# Reading the binding surface of ribosomal protein bS6

An arginine sits among the tyrosines and greasy side chains on one face of a β-sheet, offering a positive charge in a largely nonpolar patch. That face belongs to our target, small ribosomal subunit protein bS6 from the Bacteroidota/Chlorobiota group, and we are fitting a helical minibinder against it. Nothing here was measured at the bench: every structure and every outcome is a computed prediction.

Target: MLSKKFYESYVIFDGNLDDSAIEDLIKKYESLFSKNEIDVVNIVRIGRKRLAYEIKRKVNGFYVCFEINSPPGLITKLERAYILDENILRYLTIFVSAKTLAEKDEHFKHKAIMQAKFEDTKAKELKEELEKSAELEKTADNENNESESSKEKAL

Starting binder: SAKEKRRRLIKEAVEQIEELKRTGSREAAEQAFSILKELVDEFGEDDDVKIPLRFLADDVAVASKKNGHTKLLREYAATFTNPAILRVLKQVLN

Co-folded model of the target and the binder:
């Protein structure tokens, strides 16, 4: 059983590529990760930014963060693939500890709980108003909250 | 505008850091870390530049280690409070 760690793998693609080419590159790396025991937790499309200085004679970059679970031994191989890709201007892979992930996950859980409480309170208030003077009953209010599934989110 | 001022400050800082990296002395590394810290203290949570600043932090830390100033990197890393920047600096130490 291989031990996997969580990484934020930042990649700067050539910003002069159009959106379709950027999406094709993202899909290429998703496929590469899938073939190599690297789980993709999330993909953050940060977007185009002007570079502070030229990299490979380019002045614009498209920033992406691949949030991945990978065996540590595969990170070097992944970075070699980045180096060989002419469309990648720079990369930066950051290890994120389980403690840091737990702290961020608690923050997201708290925010989701507070939002659910607000929505439940609004639903109860609406239901009470409908029941005061109406002979018609509606039972749909609770369904808006049932689509919640427990989700653990990385940073 | 505030955005143009920020862009100019970061551009000037990057240019200074590139010169300091080429010099490679301990004094140059110390100055590069000082410039980095000022940028991070002012702009480290700015959505437009916080990710580029993480790349810049890596550049300064890697150059410092390559030039033999690992003790200085360790000392300066302890002064940063931005968690994402601190993770970048500590990772280079390992």
């Amino acid at each position: 059983m291989l031990s996997k760690k969580f990484y934020e793998s930042y990649v700067i693609f050539d910003g002069n590529l159009d959106d379709s080419a950027i999406e094709d590159l993202i899909k290429k790396y998703e496929s590469l990760f899938s073939k190599n025991e690297i789980d993709v937790v999330n993909i953050v499309r940060i977007g185009r930014k002007r570079l502070a200085y030229e990299i490979k004679r380019k002045v614009n970059g498209f920033y992406v963060c691949f949030e991945i679970n990978s065996p540590p031994g595969l990170i070097t191989k992944l970075e070699r693939a980045y180096i060989l890709d002419e469309n990648i201007l720079r990369y930066l892979t950051i290890f994120v500890s389980a403690k840091t992930l737990a702290e961020k996950d608690e923050h997201f859980k708290h925010k989701a709980i507070m939002q659910a409480k607000f929505e439940d309170t609004k639903a109860k208030e609406l239901k009470e108003e409908l029941e005061k003077s109406a002979e018609l009953e509606k039972t749909a209010d609770n369904e808006n909250n049932e689509s919640e599934s427990s989700k653990e989110k990385a940073l | 505008s505030a955005k143009e001022k920020r862009r100019r400050l970061i551009k000037e800082a990057v240019e200074q850091i590139e010169e300091l990296k080429r010099t490679g002395s301990r004094e140059a590394a110390e100055q590069a870390f000082s410039i980095l810290k000022e940028l991070v203290d002012e702009f480290g949570e700015d959505d437009d530049v916080k990710i580029p600043l993480r790349f810049l932090a890596d550049d300064v830390a890697v150059a410092s280690k390559k030039n033999g100033h690992t003790k200085l990197l360790r000392e300066y890393a302890a002064t940063f409070t931005n968690p994402a920047i601190l993770r970048v600096l500590k990772q280079v130490l390992n």

The arginine is the target's Arg90. The binder lays its third helix across the sheet beside it, while its first helix meets a target loop at Ala52 and Tyr53 and its fifth lies by the strand carrying Ile94. Each mutant changes the binder and is compared with the working design, the best one so far.

1. F33L/D48E. Binder Phe33, in the second helix, has no lasting contact with the target, while loop residue Asp48 makes a backbone hydrogen bond with the target's Lys49. Predicted binding is essentially unchanged, and the working design stays. Glu48 keeps that bond and adds a salt bridge to the lysine, perhaps worth little because water competes for exposed charges. Leu33 remains out of contact.

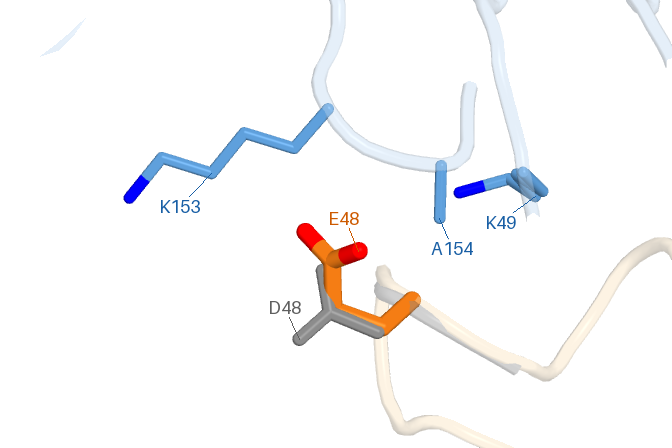
D48E near the target's Lys49, with the old side chain in gray, the new one in orange and target residues in blue. The close-ups each come from a single predicted structure, whose polar contacts are dashed; the text follows the consensus of the predictions, so the two can differ.

2. D48Y/P52D/V88A. Besides Asp48, this changes the binder's Pro52, which rests on target Lys49 and Tyr63, and Val88, which rests on target Ile94. The modelled interaction is about as strong as before, so nothing is kept. Tyr48 preserves the backbone bond, which needs no particular side chain. Asp52 forms a salt bridge with Lys49 and a hydrogen bond to Tyr63, while Ala88 hardly reaches Ile94. Gains and losses may cancel.

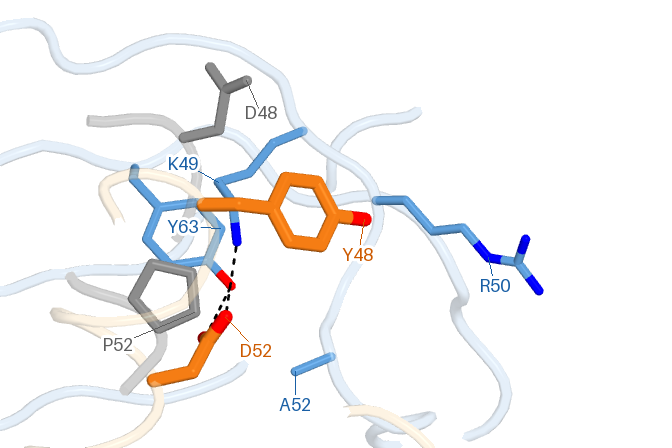
P52D and D48Y with the target's Lys49, Arg50, Ala52 and Tyr63.

3. Q16A/L20I/D58E. Gln16 and Leu20, in the binder's first helix, make no regular contact with the target. Asp58, in the third, lies against target Leu92. This mutant is predicted to bind more tightly and becomes the working design. Glu58 still covers Leu92, and its extra methylene brings a salt bridge with target Arg90 within reach. Backbone hydrogen bonds also appear from binder Phe55 to Arg90 and from binder Asp47 to target Lys49. The glutamate is the likeliest contributor, though it is not tested alone.

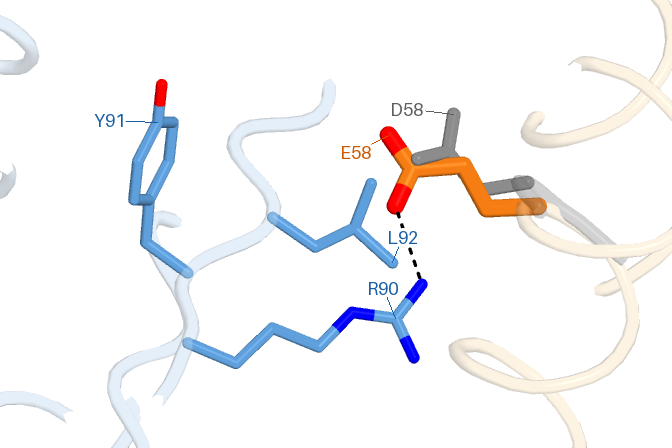
D58E beside the target's Arg90, Tyr91 and Leu92.

4. V14M/R54Y/D59E. Binder Val14 sits against the target's Tyr53 loop, and Arg54 hydrogen-bonds to target Tyr10. Asp59 pairs with target Arg90 while both touching and hydrogen-bonding to Tyr53. The modelled interaction gets much weaker, and the mutant is dropped. Met14 touches Tyr53, and Tyr54 trades the hydrogen bond for packing on Tyr10. Glu59 keeps the salt bridge but loses Tyr53, suggesting that it is too long to serve both partners well, though any of the mutations could contribute.

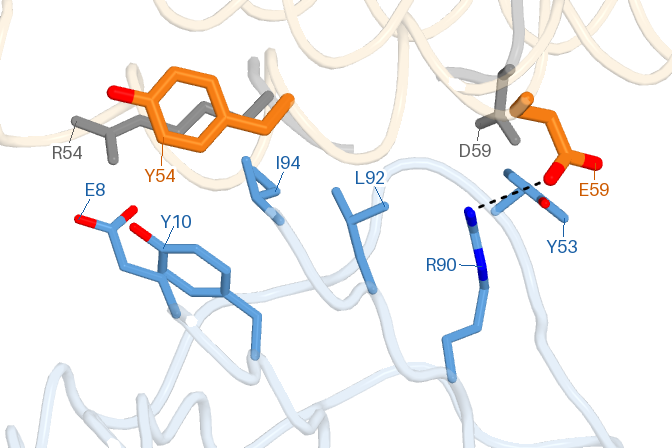
R54Y and D59E among target residues including Tyr10, Tyr53 and Arg90.

5. F55L/V88A. The binder's Phe55 nestles among target Tyr10, Ile12, Tyr63, Arg90, Tyr91 and Leu92, and Val88 touches Ile94. Predicted binding is sharply reduced, so the working design stands. No reliable placement of the binder emerges, leaving no new contacts to read. Since V88A was tolerated in mutant 2, suspicion falls on Leu55, which lacks the broad, flat ring that spans this pocket.

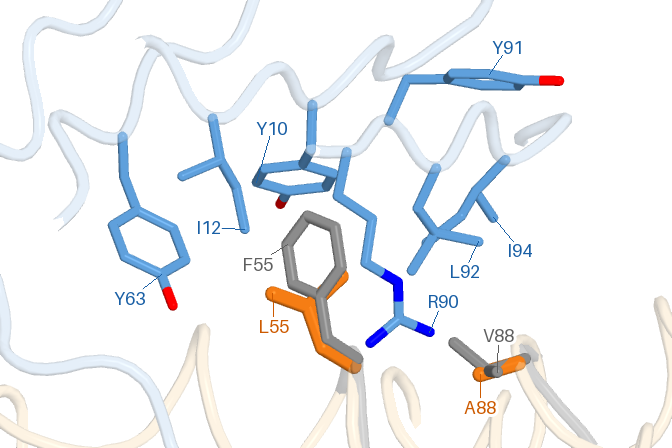
F55L and V88A laid onto the earlier design's pose, with target residues including Tyr10, Tyr63, Leu92 and Ile94.

6. I51V/F55N/D59K. These positions line the binder's third helix: Ile51 against target Tyr10, Ile46 and Tyr63, Phe55 in its pocket, and Asp59 between target Tyr53 and Arg90. The mutant is predicted to bind far more weakly and is set aside. Its position on the target is too uncertain to interpret. Plausibly all three hurt, since valine is smaller, asparagine puts a polar group in a greasy pocket, and lysine faces the arginine with a like charge.

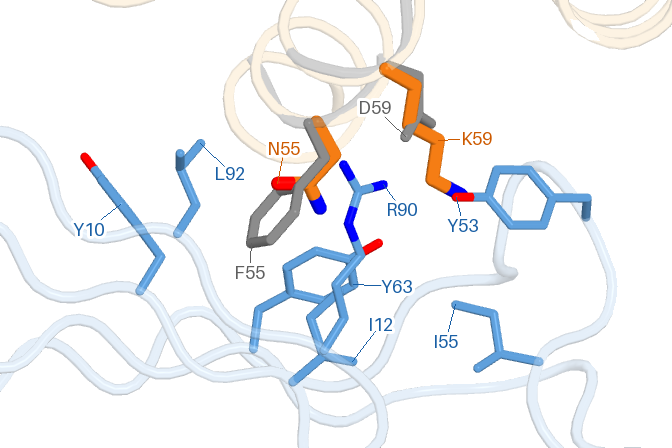
F55N and D59K laid onto the earlier design's pose, near the target's Tyr10, Ile12, Tyr53 and Arg90.

7. R54I/E58N/R87I. Binder Arg54 hydrogen-bonds to target Tyr10, Glu58 bridges to Arg90, and Arg87, in the fifth helix, lies along target Ile94 and Thr100. Predicted binding is reduced, and none of these is carried forward. Ile87 keeps the arginine's packing partners, but Ile54 only grazes the sheet. Neutral Asn58 still touches target Leu92 without the salt bridge, and the backbone bond from binder Phe55 to Arg90 disappears. The looser hold on Arg90 may explain part of the decline.

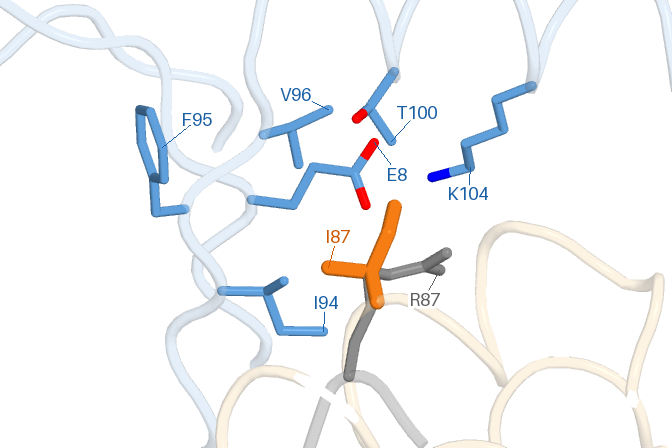
R87I with the surrounding target residues, including Ile94, Thr100 and Lys104.

8. P52H/R54Y/V88F. Rings are swapped in for the binder's Pro52, on target Lys49 and Tyr63; Arg54, bonded to Tyr10; and Val88, on Ile94. The modelled interaction gets markedly weaker, leaving the working design in place. His52 hydrogen-bonds to Tyr63, Tyr54 leans on Tyr10, and Phe88 shifts over to target Leu92. Elsewhere, binder Ile51 loses target Ile46 and binder Ile10 loses target Ala52. The added bulk may keep the helices from seating properly.

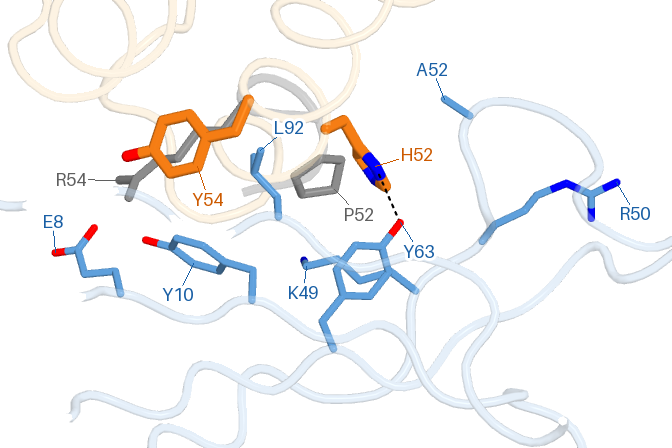
P52H and R54Y near the target's Tyr10, Lys49, Ala52 and Tyr63.

9. R54F/R87Q. Two binder arginines change: Arg54, with its hydrogen bond to target Tyr10, and Arg87, which lies on target Ile94 and Thr100. Predicted binding is improved, and this is the new working design. Phe54 reaches both Tyr10 and Ile94, whereas Tyr54 reached only Tyr10 in earlier mutants. Gln87 settles against target Ile94 and Phe95. Fuller nonpolar coverage may help, as may removing a positive charge near target Lys104, but the two mutations cannot be separated.

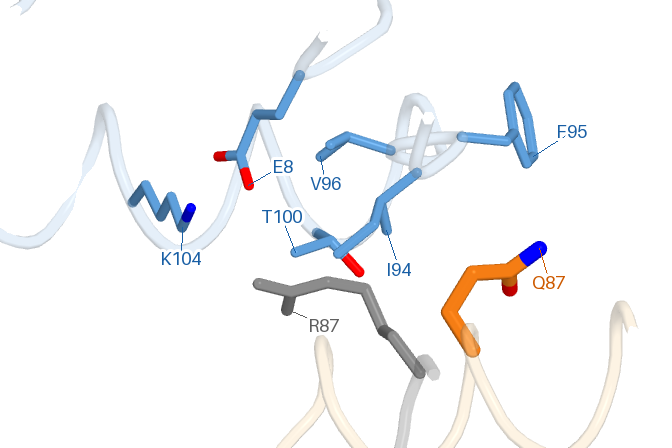
R87Q alongside the target's Ile94, Phe95, Thr100 and Lys104.

10. F54L/F55L/D59M. Binder Phe54 covers target Tyr10 and Ile94, Phe55 fills the central pocket, and Asp59 links target Tyr53 and Arg90. The result is a steep drop in predicted binding, and the mutant is discarded. Leu54 retains only Ile94. Leu55 holds on to Arg90 and Leu92 but misses the rest of the pocket, while Met59 touches its old partners without a hydrogen bond or salt bridge. An underfilled pocket and the missing charge probably both matter.

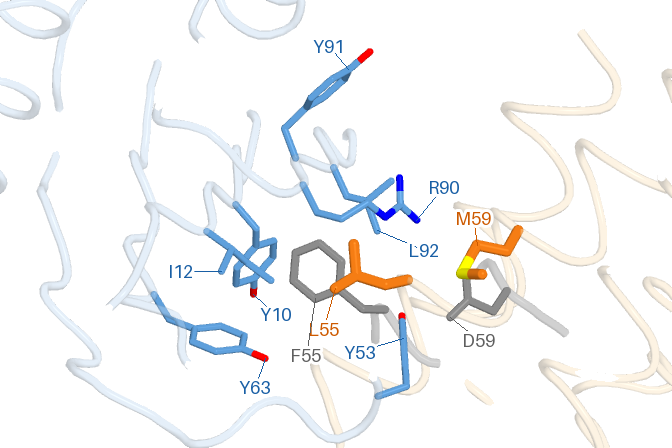
F55L and D59M among the target's Tyr10, Ile12, Tyr53, Tyr63 and Arg90.

11. I10M/D59E. The binder's Ile10, in the first helix, rests on target Ala52, and Asp59 engages Tyr53 and Arg90. This pair is predicted to bind more weakly and is not adopted. Met10 scarcely meets Ala52. Glu59 keeps the salt bridge and, this time, the hydrogen bond, but again stops packing against Tyr53. Both mutations seem to loosen the fit against this target loop.

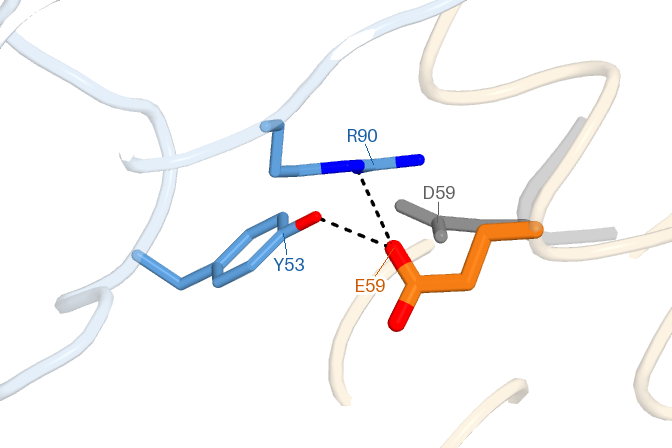
D59E with the target's Tyr53 and Arg90.

12. D47N/F54L. Binder Asp47 has a backbone hydrogen bond with target Lys49, and Phe54 lies across Tyr10 and Ile94. Predicted binding holds roughly steady, and the working design is retained. Asn47 only brushes Lys49, so that bond looks dispensable. Leu54 touches both of the phenylalanine's partners, suggesting that a ring is optional here and that mutant 10 suffered mainly from its other mutations.

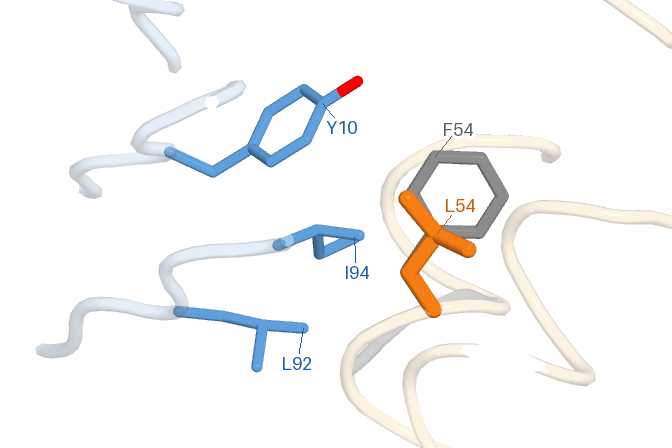
F54L against the target's Tyr10, Leu92 and Ile94.

13. F55M/A84G. Phe55 occupies the target's pocket, while Ala84 of the binder only skims target Ile94. The modelled interaction gets far weaker, and the mutant goes no further. Met55 reaches target Ile12, Arg90 and Leu92 but none of the pocket's tyrosines, and binder Pro52 slips off target Lys49 and Tyr63. Gly84 has no lasting contact and could also loosen its helix. Still, as with leucine, being hydrophobic appears insufficient at position 55.

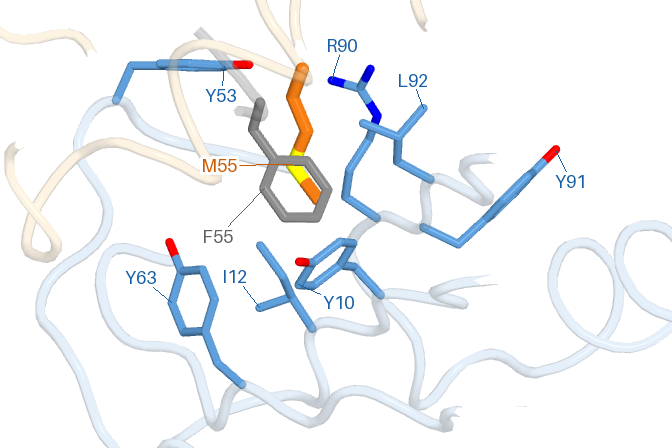
F55M among target residues including Tyr10, Ile12, Tyr63, Arg90 and Leu92.

14. Q87V/Q91Y. In the binder's fifth helix, Gln87 lies on target Ile94 and Phe95, and Gln91 hydrogen-bonds to the backbone of target Thr93 and Phe95. Predicted binding is greatly reduced, so both glutamines stay. Val87 touches Ile94 and Thr100, and Tyr91 rests on Leu92 with the backbone bonds gone. A glutamine amide can both donate and accept hydrogen bonds along a strand edge, and losing that pairing is the probable cost.

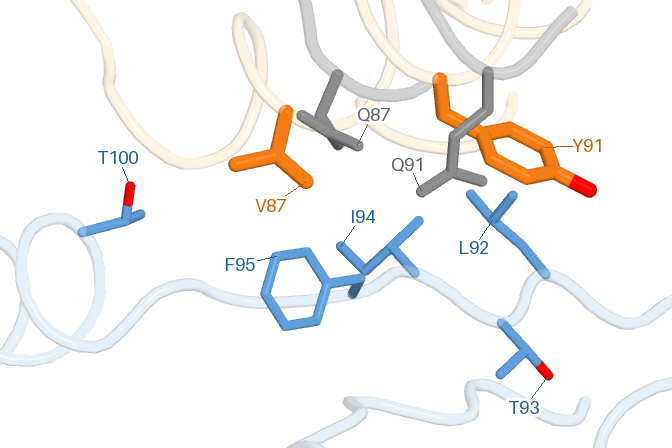
Q87V and Q91Y along the target's Leu92 to Phe95, with Thr100 nearby.

15. E58M/Q87K. Binder Glu58 pairs with target Arg90 and covers Leu92, while Gln87 contacts Ile94 and Phe95. The mutant is predicted to bind much more weakly and is rejected. The binder shifts on the target, and although Lys87 finds a salt bridge with target Glu8, Met58 keeps only Leu92. As in mutant 7, binder Phe55 loses its backbone bond to Arg90, hinting that the acid at 58 helps hold the helix in place.

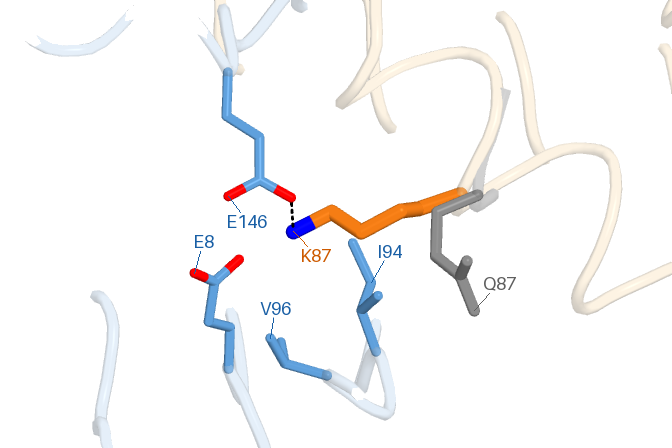
Q87K with the old binder laid onto the new pose, near the target's Glu8, Ile94 and Val96.

The best design overall is mutant 9, which carries Q16A/L20I/R54F/D58E/R87Q. It is predicted to bind far more tightly than the starting binder, with a confidently modelled interface.

Final binder: SAKEKRRRLIKEAVEAIEEIKRTGSREAAEQAFSILKELVDEFGEDDDVKIPLFFLAEDVAVASKKNGHTKLLREYAATFTNPAILQVLKQVLN

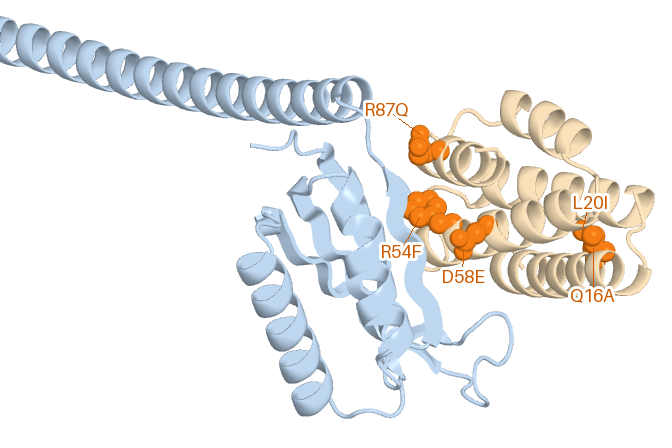
The final complex, with the target in pale blue, the binder in pale orange and side chains that differ from the start as orange spheres.

So what does bS6 want? The predictions favor a binder built around Phe55, filling the pocket lined by target Tyr10, Ile12, Tyr63 and Leu92, with binder Ile51 and a nonpolar side chain at 54, phenylalanine or leucine, alongside. They favor two acids facing target Arg90: a long glutamate at 58, and a short aspartate at 59 that also fits against target Tyr53. At the edges, they favor binder Ile10 and Val14 on that target loop, neutral Gln87 over target Ile94, and Gln91 bonded to the strand's backbone. Positions 47 and 48 look forgiving.

Although the mutations always came in groups, the predictions argue against giving up the ring at 55, removing either acid, lengthening 59, replacing the amide at 91, or crowding 52, 54 and 88 with rings all at once. Extra salt bridges at the rim bring no evident gain in predicted binding.